Engineer: The starting design is a 63-residue minibinder against molybdopterin-guanine dinucleotide biosynthesis protein A from Alphaproteobacteria.

Target: MTLGVVIERRTSNHPWQDHFWLPAGVIVGAPPTARWRLLAEGDGWQRFHAATLELVLHRSETEAYRVNLSNETPVLYVVLRPDEREVENDIAVHMVTASPFEAQDYLDSGEEIVEPVEMPPGIIAWVQGYIDRHHVDERFLKRKRRPHNPDGGAFAPEPRVMPKGTGIG

Starting design: NKMSIEEIKEKYMFFAYMLVEMVLEDGMSEEELEEKIQSLAEQNPEVDAEELREAVYEILKEQ

The two are predicted to dock like this:
Amino acid sequence: MTLGVVIERRTSNHPWQDHFWLPAGVIVGAPPTARWRLLAEGDGWQRFHAATLELVLHRSETEAYRVNLSNETPVLYVVLRPDEREVENDIAVHMVTASPFEAQDYLDSGEEIVEPVEMPPGIIAWVQGYIDRHHVDERFLKRKRRPHNPDGGAFAPEPRVMPKGTGIG
Amino acid sequence: NKMSIEEIKEKYMFFAYMLVEMVLEDGMSEEELEEKIQSLAEQNPEVDAEELREAVYEILKEQ
């Protein structure tokens, strides 16, 4: 699913920061963009079409998508990273995900801005269809998984020697 | 109720302003604009081509 990503620059009232960035929305079917496009501005804010990228769904994330779509307002998570090569547009759109689990992983890293925007209706329908085709019941997954003991029935392979207190030795 | 012009501009604020910027900065022709409006309406179930067109031309008048 091709998405244009809209971000907003806002004037900050913190003494160490003159502005900050927030995702404002997405545009399904936006054209590729070679440069940022100023879409609109007002007192203390500017909105830019800053990226066009692909929203990709993964079979491993279907439980996360179900959690998202169960909310009153389903969202897309936009991940922004500092862009040290730029002075004025000092942020870059890194990716977009429909998975709150993946979004949390980015938040835990501490270097990215991760914020929700409203999920467009066409994307809601598309994600629901993906869940319907690919989601496996969590109880079924738990029955198929064994406790982690991959070496219990096989020859121990030659160990990897690692400084983590010798994971093999 | 029918949406006002301001409500239509708000509903299409990303779609319409993006298209306006392409007209003004990239020199997109009127024919190309119509093709983009139709393409966006096809890809977005919430988008009505007539409403989007109205939003685009209202914003262009304000320029």

How does it sit?

Analyst: Every structure and outcome here is computed, with nothing measured. The binder's first helix lays Phe14, Phe15 and Met18 around Ile27 on a target strand, while its Asp26 forms salt bridges with target Arg35 and Arg37. The second helix and following loop reach target Val28, Gly29, Pro121 and Gly122.

Engineer: What about arginine in place of Glu10 and isoleucine in place of Phe14, in the binder's first helix?

Analyst: Glu10 has no steady partner, while Phe14 covers target Val6, Ala24, Gly25 and Ile27. The pair ranks far worse, with no reliable placement on the target. Losing the ring is the likelier cause.

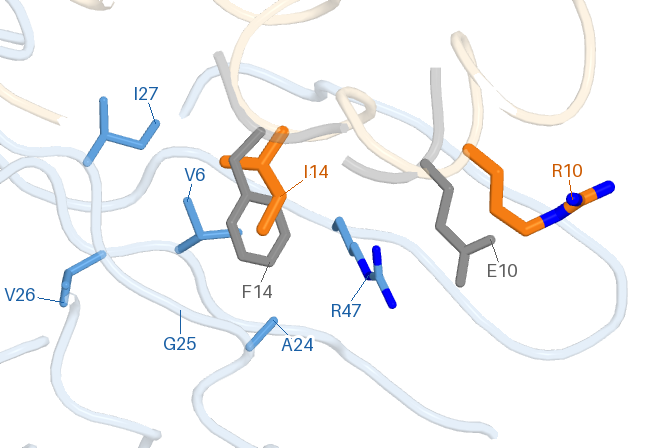
Isoleucine in place of Phe14 and arginine in place of Glu10, with target Val6 and Ile27; old side chains are gray, new ones orange and target residues blue. The close-ups each come from a single predicted structure, whose polar contacts are dashed; the text follows the consensus of the predictions, so the two can differ.

Engineer: Histidine in place of Glu46, in the loop?

Analyst: Glu46 rests against target Pro121. This ranks worse. Histidine keeps that contact, so the contacts don't explain the drop.

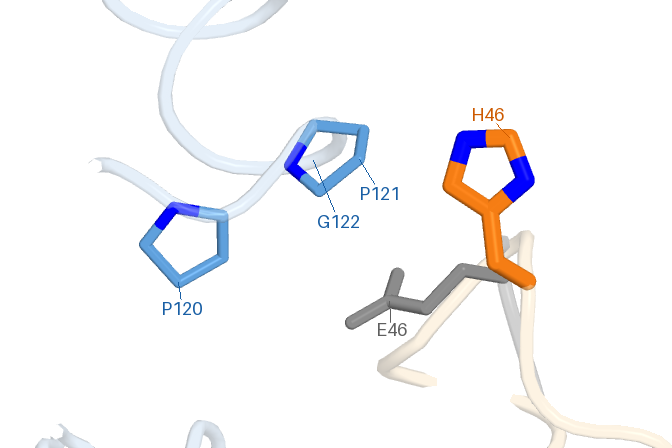
Histidine in place of Glu46, near target Pro121.

Engineer: Leucine in place of Phe14, with methionine in place of Asn44?

Analyst: Phe14 covers the target's Val6 patch, and the loop's Asn44 hydrogen-bonds to the backbone of target Val28. The result ranks far worse, and its position is uncertain. Losing either the ring or the amide could be responsible.

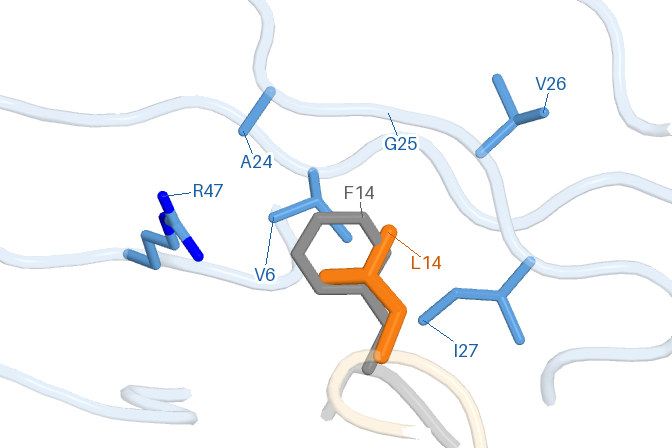
Leucine in place of Phe14, near target Val6 and Ile27.

Engineer: Glutamine in place of Asp26, and leucine in place of Asn44?

Analyst: Asp26 pairs with target Arg35 and Arg37, and Asn44 with target Val28. This ranks far worse, without a dependable fit. Glutamine lacks the charge and leucine's side chain cannot hydrogen-bond, so either may matter.

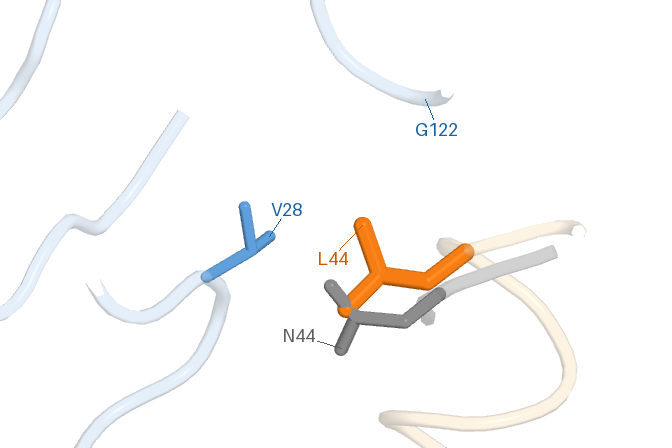
Leucine in place of Asn44, near target Val28 and Gly122.

Engineer: Glutamine in place of Glu7?

Analyst: Glu7, in the first helix, makes no lasting target contact. The ranking is about the same. Glutamine finds no partner either, which probably explains it.

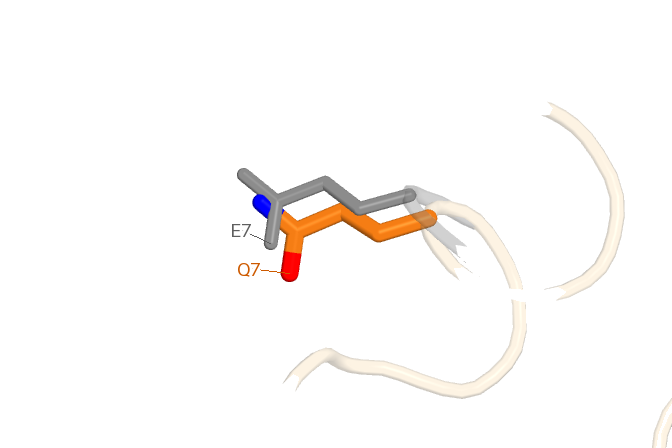
Glutamine in place of Glu7, with no target residue nearby.

Engineer: Phenylalanine in place of Tyr17, and tryptophan in place of Glu46?

Analyst: Tyr17, in the first helix, leans on target Leu39, and Glu46 on target Pro121. Together the mutations rank far worse. No trustworthy arrangement emerges, perhaps because of the missing hydroxyl or the bulkier loop.

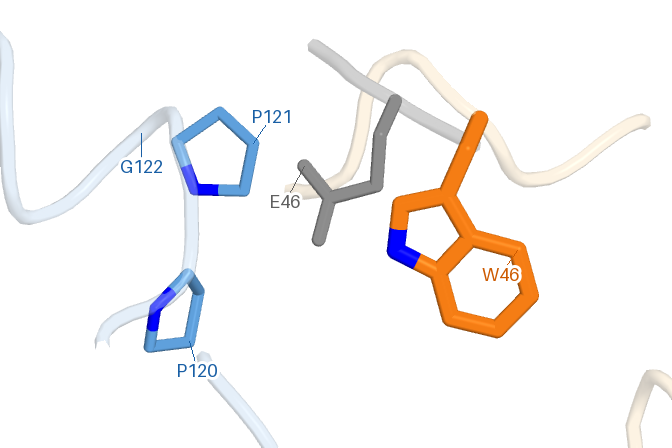
Tryptophan in place of Glu46, near target Pro121.

Engineer: Valine in place of Phe14, alone?

Analyst: The ring spans target Val6, Ala24, Gly25 and Ile27. Valine ranks far worse and leaves the binder's placement unclear. A short, branched side chain probably cannot cover the surface over the target's small alanine and glycine.

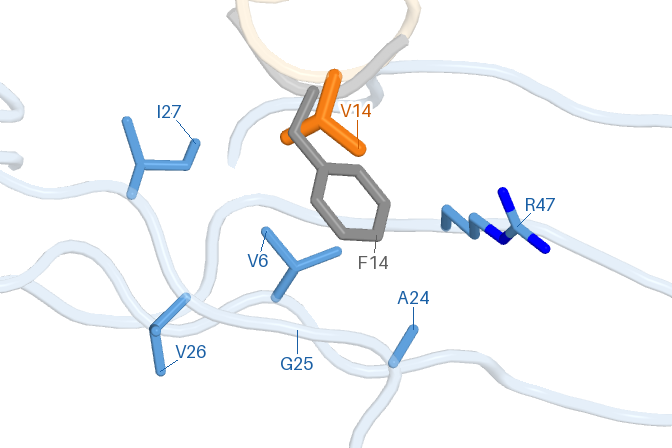
Valine in place of Phe14, near target Ala24 and Gly25.

Engineer: Phenylalanine in place of Met18, with asparagine in place of Gln43?

Analyst: Met18 nestles against target Ile27, Ala30 and Pro31; Gln43, in the second helix, grazes target Val28 and Gly29. This trial ranks far worse, with no convincing complex. A rigid ring may not fit where methionine bends, though neither mutation is isolated.

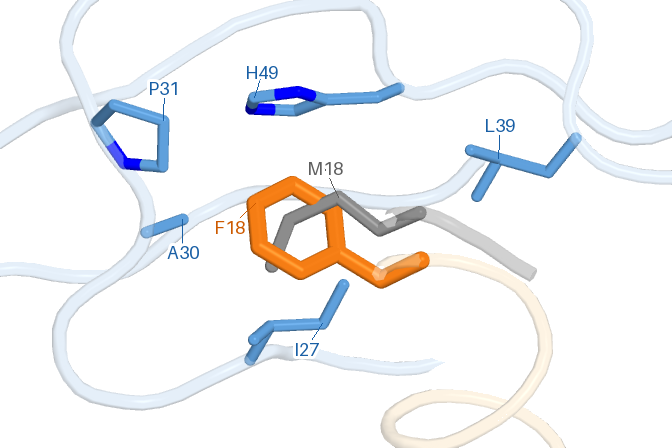
Phenylalanine in place of Met18, near target Ile27 and Pro31.

Engineer: Phenylalanine in place of Glu46?

Analyst: Glu46 borders target Pro121, at the start of a helix. The mutation ranks far worse, and no clear fit is predicted. Taken with histidine and tryptophan, it suggests that rings suit this spot poorly or that the negative charge matters.

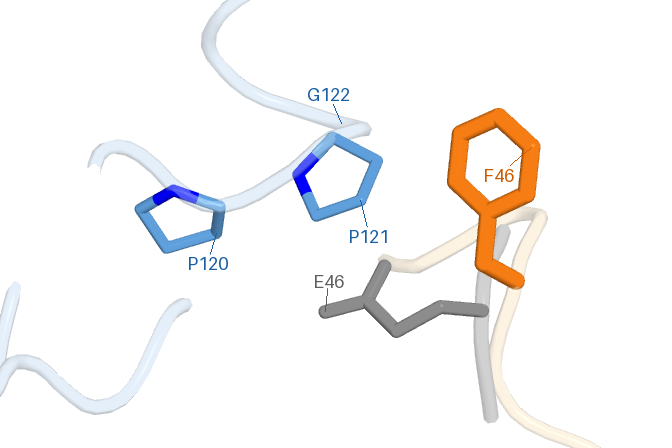
Phenylalanine in place of Glu46, near target Pro121.

Engineer: Glutamine in place of both Glu7 and Met13?

Analyst: Glu7 lies off the interface, and Met13, in the same helix, only brushes target Arg47. This ranks better, and both mutations enter the working design, the best so far. Gln13 hydrogen-bonds to that arginine, a natural partner for an amide oxygen. Since Gln7 alone changes little, Gln13 probably supplies the gain.

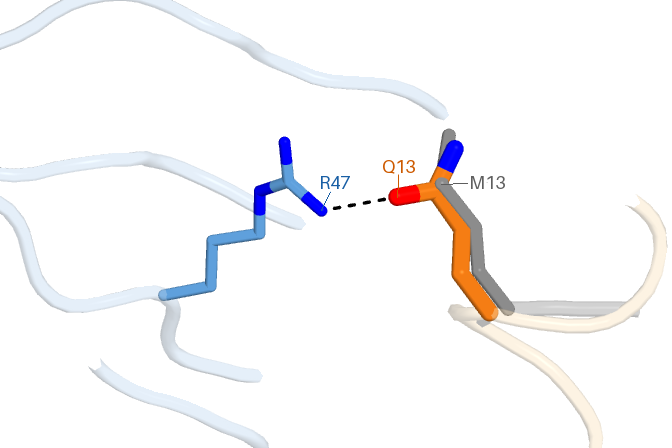
Glutamine in place of Met13, near target Arg47.

Engineer: On that working design, isoleucine in place of Met18?

Analyst: Met18 touches target Ile27, Ala30 and Pro31. Isoleucine ranks worse. It gains target Leu39 and His49 but loses Ala30, so its early branching may fit that target loop less well.

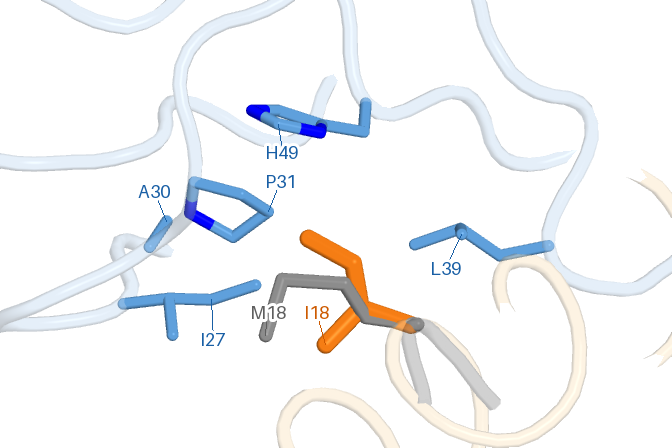
Isoleucine in place of Met18, near target Ile27, Ala30 and Leu39.

Engineer: Valine in place of Glu21?

Analyst: Glu21, in the first helix, skims target Arg37, Leu38 and Leu39. Valine ranks better and joins the working design. It settles against target Leu39, while binder Glu25 gains a salt bridge to target Arg37. Both the nonpolar match and the charge pairing may help.

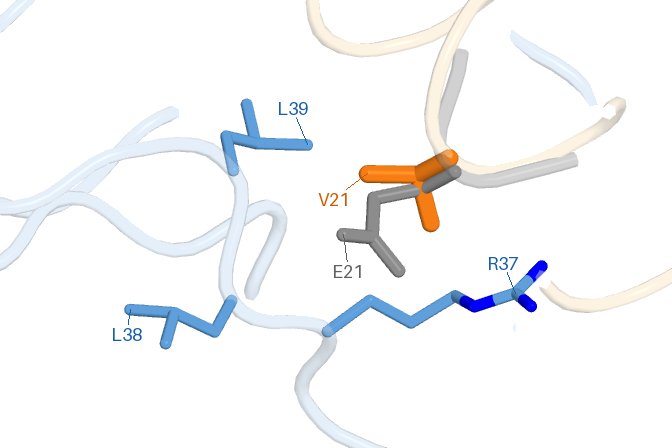
Valine in place of Glu21, near target Arg37 and Leu39.

Engineer: Arginine in place of Glu10, by itself?

Analyst: Glu10 has no regular contact with the target. The ranking hardly moves, so the working design stands. Arginine also finds no partner, suggesting charge matters little here.

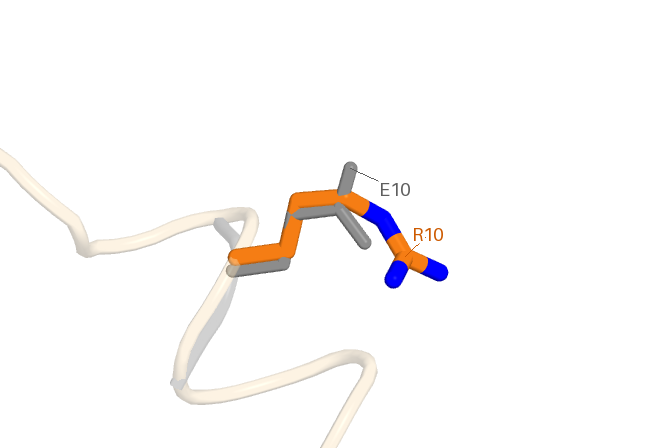
Arginine in place of Glu10, with no target residue nearby.

Engineer: Glutamate in place of Tyr17?

Analyst: Tyr17 now lies against target Leu39 and Ala40. Glutamate ranks about level and is not kept. It retains target Ala40 and forms a salt bridge with Arg47, but leaves Leu39, and binder Gln13 loses its hydrogen bond. The gains and losses plausibly cancel.

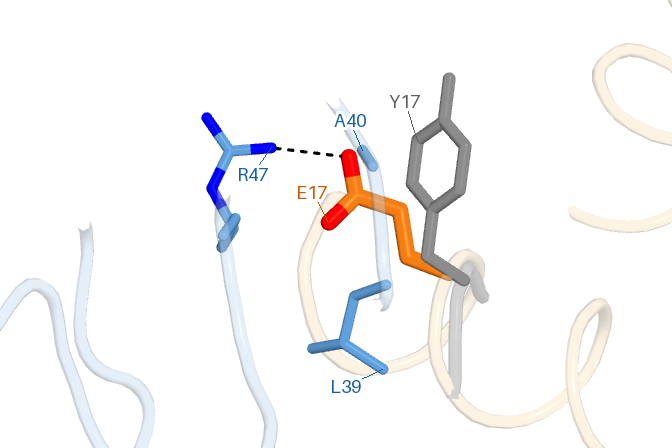
Glutamate in place of Tyr17, near target Leu39, Ala40 and Arg47.

Engineer: Glutamine in place of Lys11, and isoleucine in place of Phe14?

Analyst: Lys11, in the first helix, has no stable partner; Phe14 covers its patch and now reaches target Arg47. The pair ranks worse. Gln11 stays free, Ile14 misses target Ala24 and Arg47, and binder Leu40 loses target Gly29. The ring's absence again looks responsible.

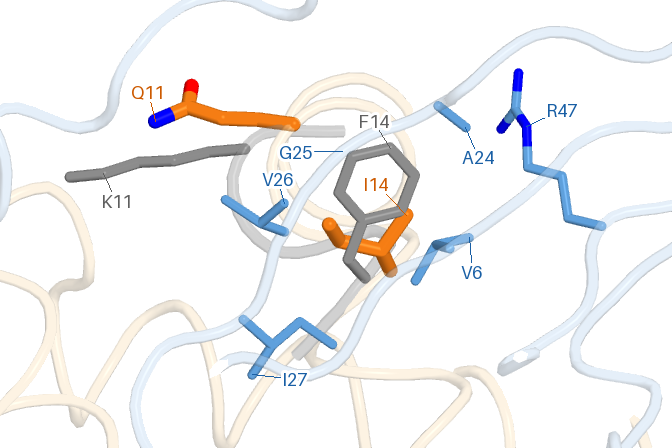
Isoleucine in place of Phe14 and glutamine in place of Lys11, with target Ala24, Ile27 and Arg47.

Engineer: Phenylalanine in place of Leu40?

Analyst: Leu40, in the second helix, sits on target Gly29. The larger residue ranks worse, although it adds target Ile27 and binder Met18 gains target His49. The added contacts don't account for that.

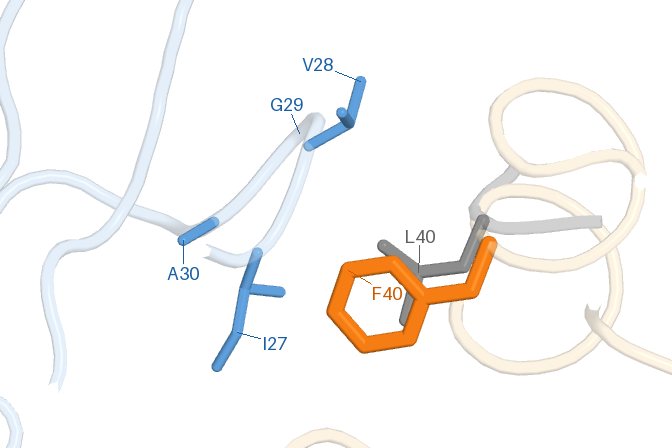
Phenylalanine in place of Leu40, near target Ile27 and Gly29.

Engineer: Arginine in place of Glu10, with leucine in place of Met18?

Analyst: Glu10 is off the interface, and Met18 meets target Ile27, Ala30 and Pro31. The ranking is essentially unchanged, and neither is carried forward. Leucine trades target Pro31 for Leu39 and His49. Unlike isoleucine it keeps target Ala30, which may be why it is tolerated.

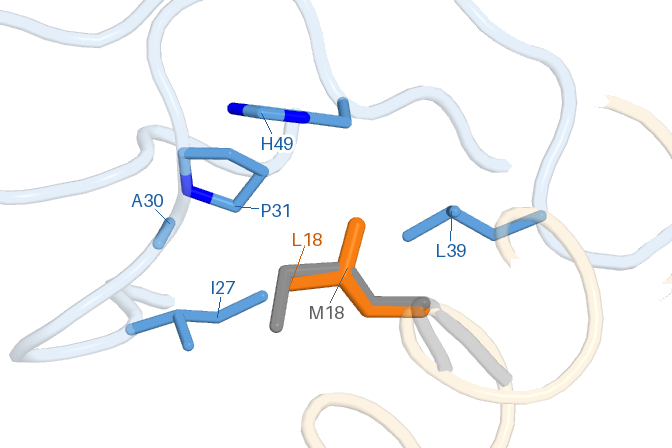
Leucine in place of Met18, near target Ile27, Ala30 and His49.

Engineer: Arginine in place of Lys36, with phenylalanine in place of Leu40?

Analyst: In the second helix, Lys36 has no consistent contact and Leu40 meets target Gly29. This ranks worse. Arg36 just grazes target Pro31, while Phe40 again touches target Ile27 and Gly29. Phenylalanine is the likely cause, since it also ranks worse alone.

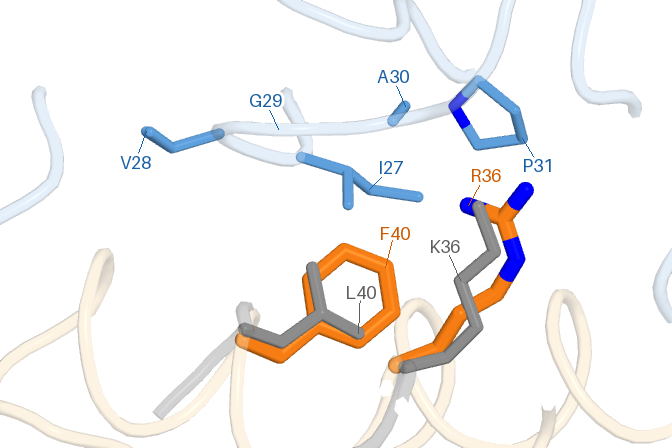
Phenylalanine in place of Leu40 and arginine in place of Lys36, near target Gly29 and Pro31.

Engineer: Which design is best overall?

Analyst: The one carrying Gln7, Gln13 and Val21. It ranks far better than the start, with a confidently predicted interface.

Final design: NKMSIEQIKEKYQFFAYMLVVMVLEDGMSEEELEEKIQSLAEQNPEVDAEELREAVYEILKEQ

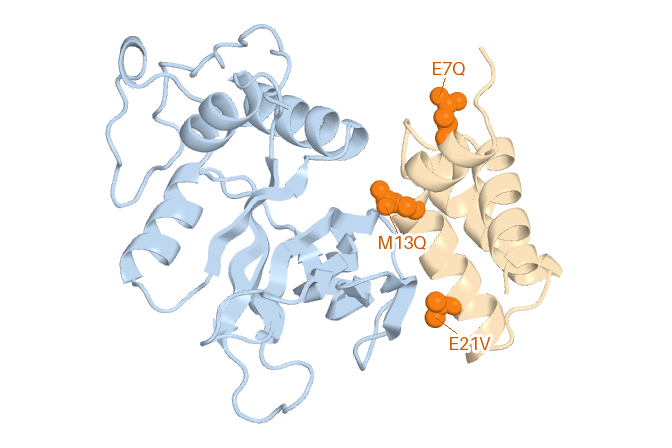
The final complex, with the target pale blue, the binder pale orange and the changed side chains as orange spheres.

Engineer: What does this target want from a binder?

Analyst: The predictions favor a nonpolar core around target Ile27. That means phenylalanine at binder position 14, supported by Phe15, and methionine or leucine at 18. Binder Met22 and Leu40 cover the neighboring target loop, and a small nonpolar Val21 joins Tyr17 against target Leu39, though glutamate is tolerated at 17.

At the rim they favor polar partners: binder Gln13 for target Arg47, and binder Glu25 and Asp26 for target Arg37. The binder's loop keeps Asn44 on the backbone of target Val28 and its Glu46 beside target Pro121, although the case for Asp26 and Asn44 rests on paired mutations.

In the binder, they disfavor smaller aliphatic residues at 14, isoleucine and possibly phenylalanine at 18, phenylalanine at 40, and rings at 46.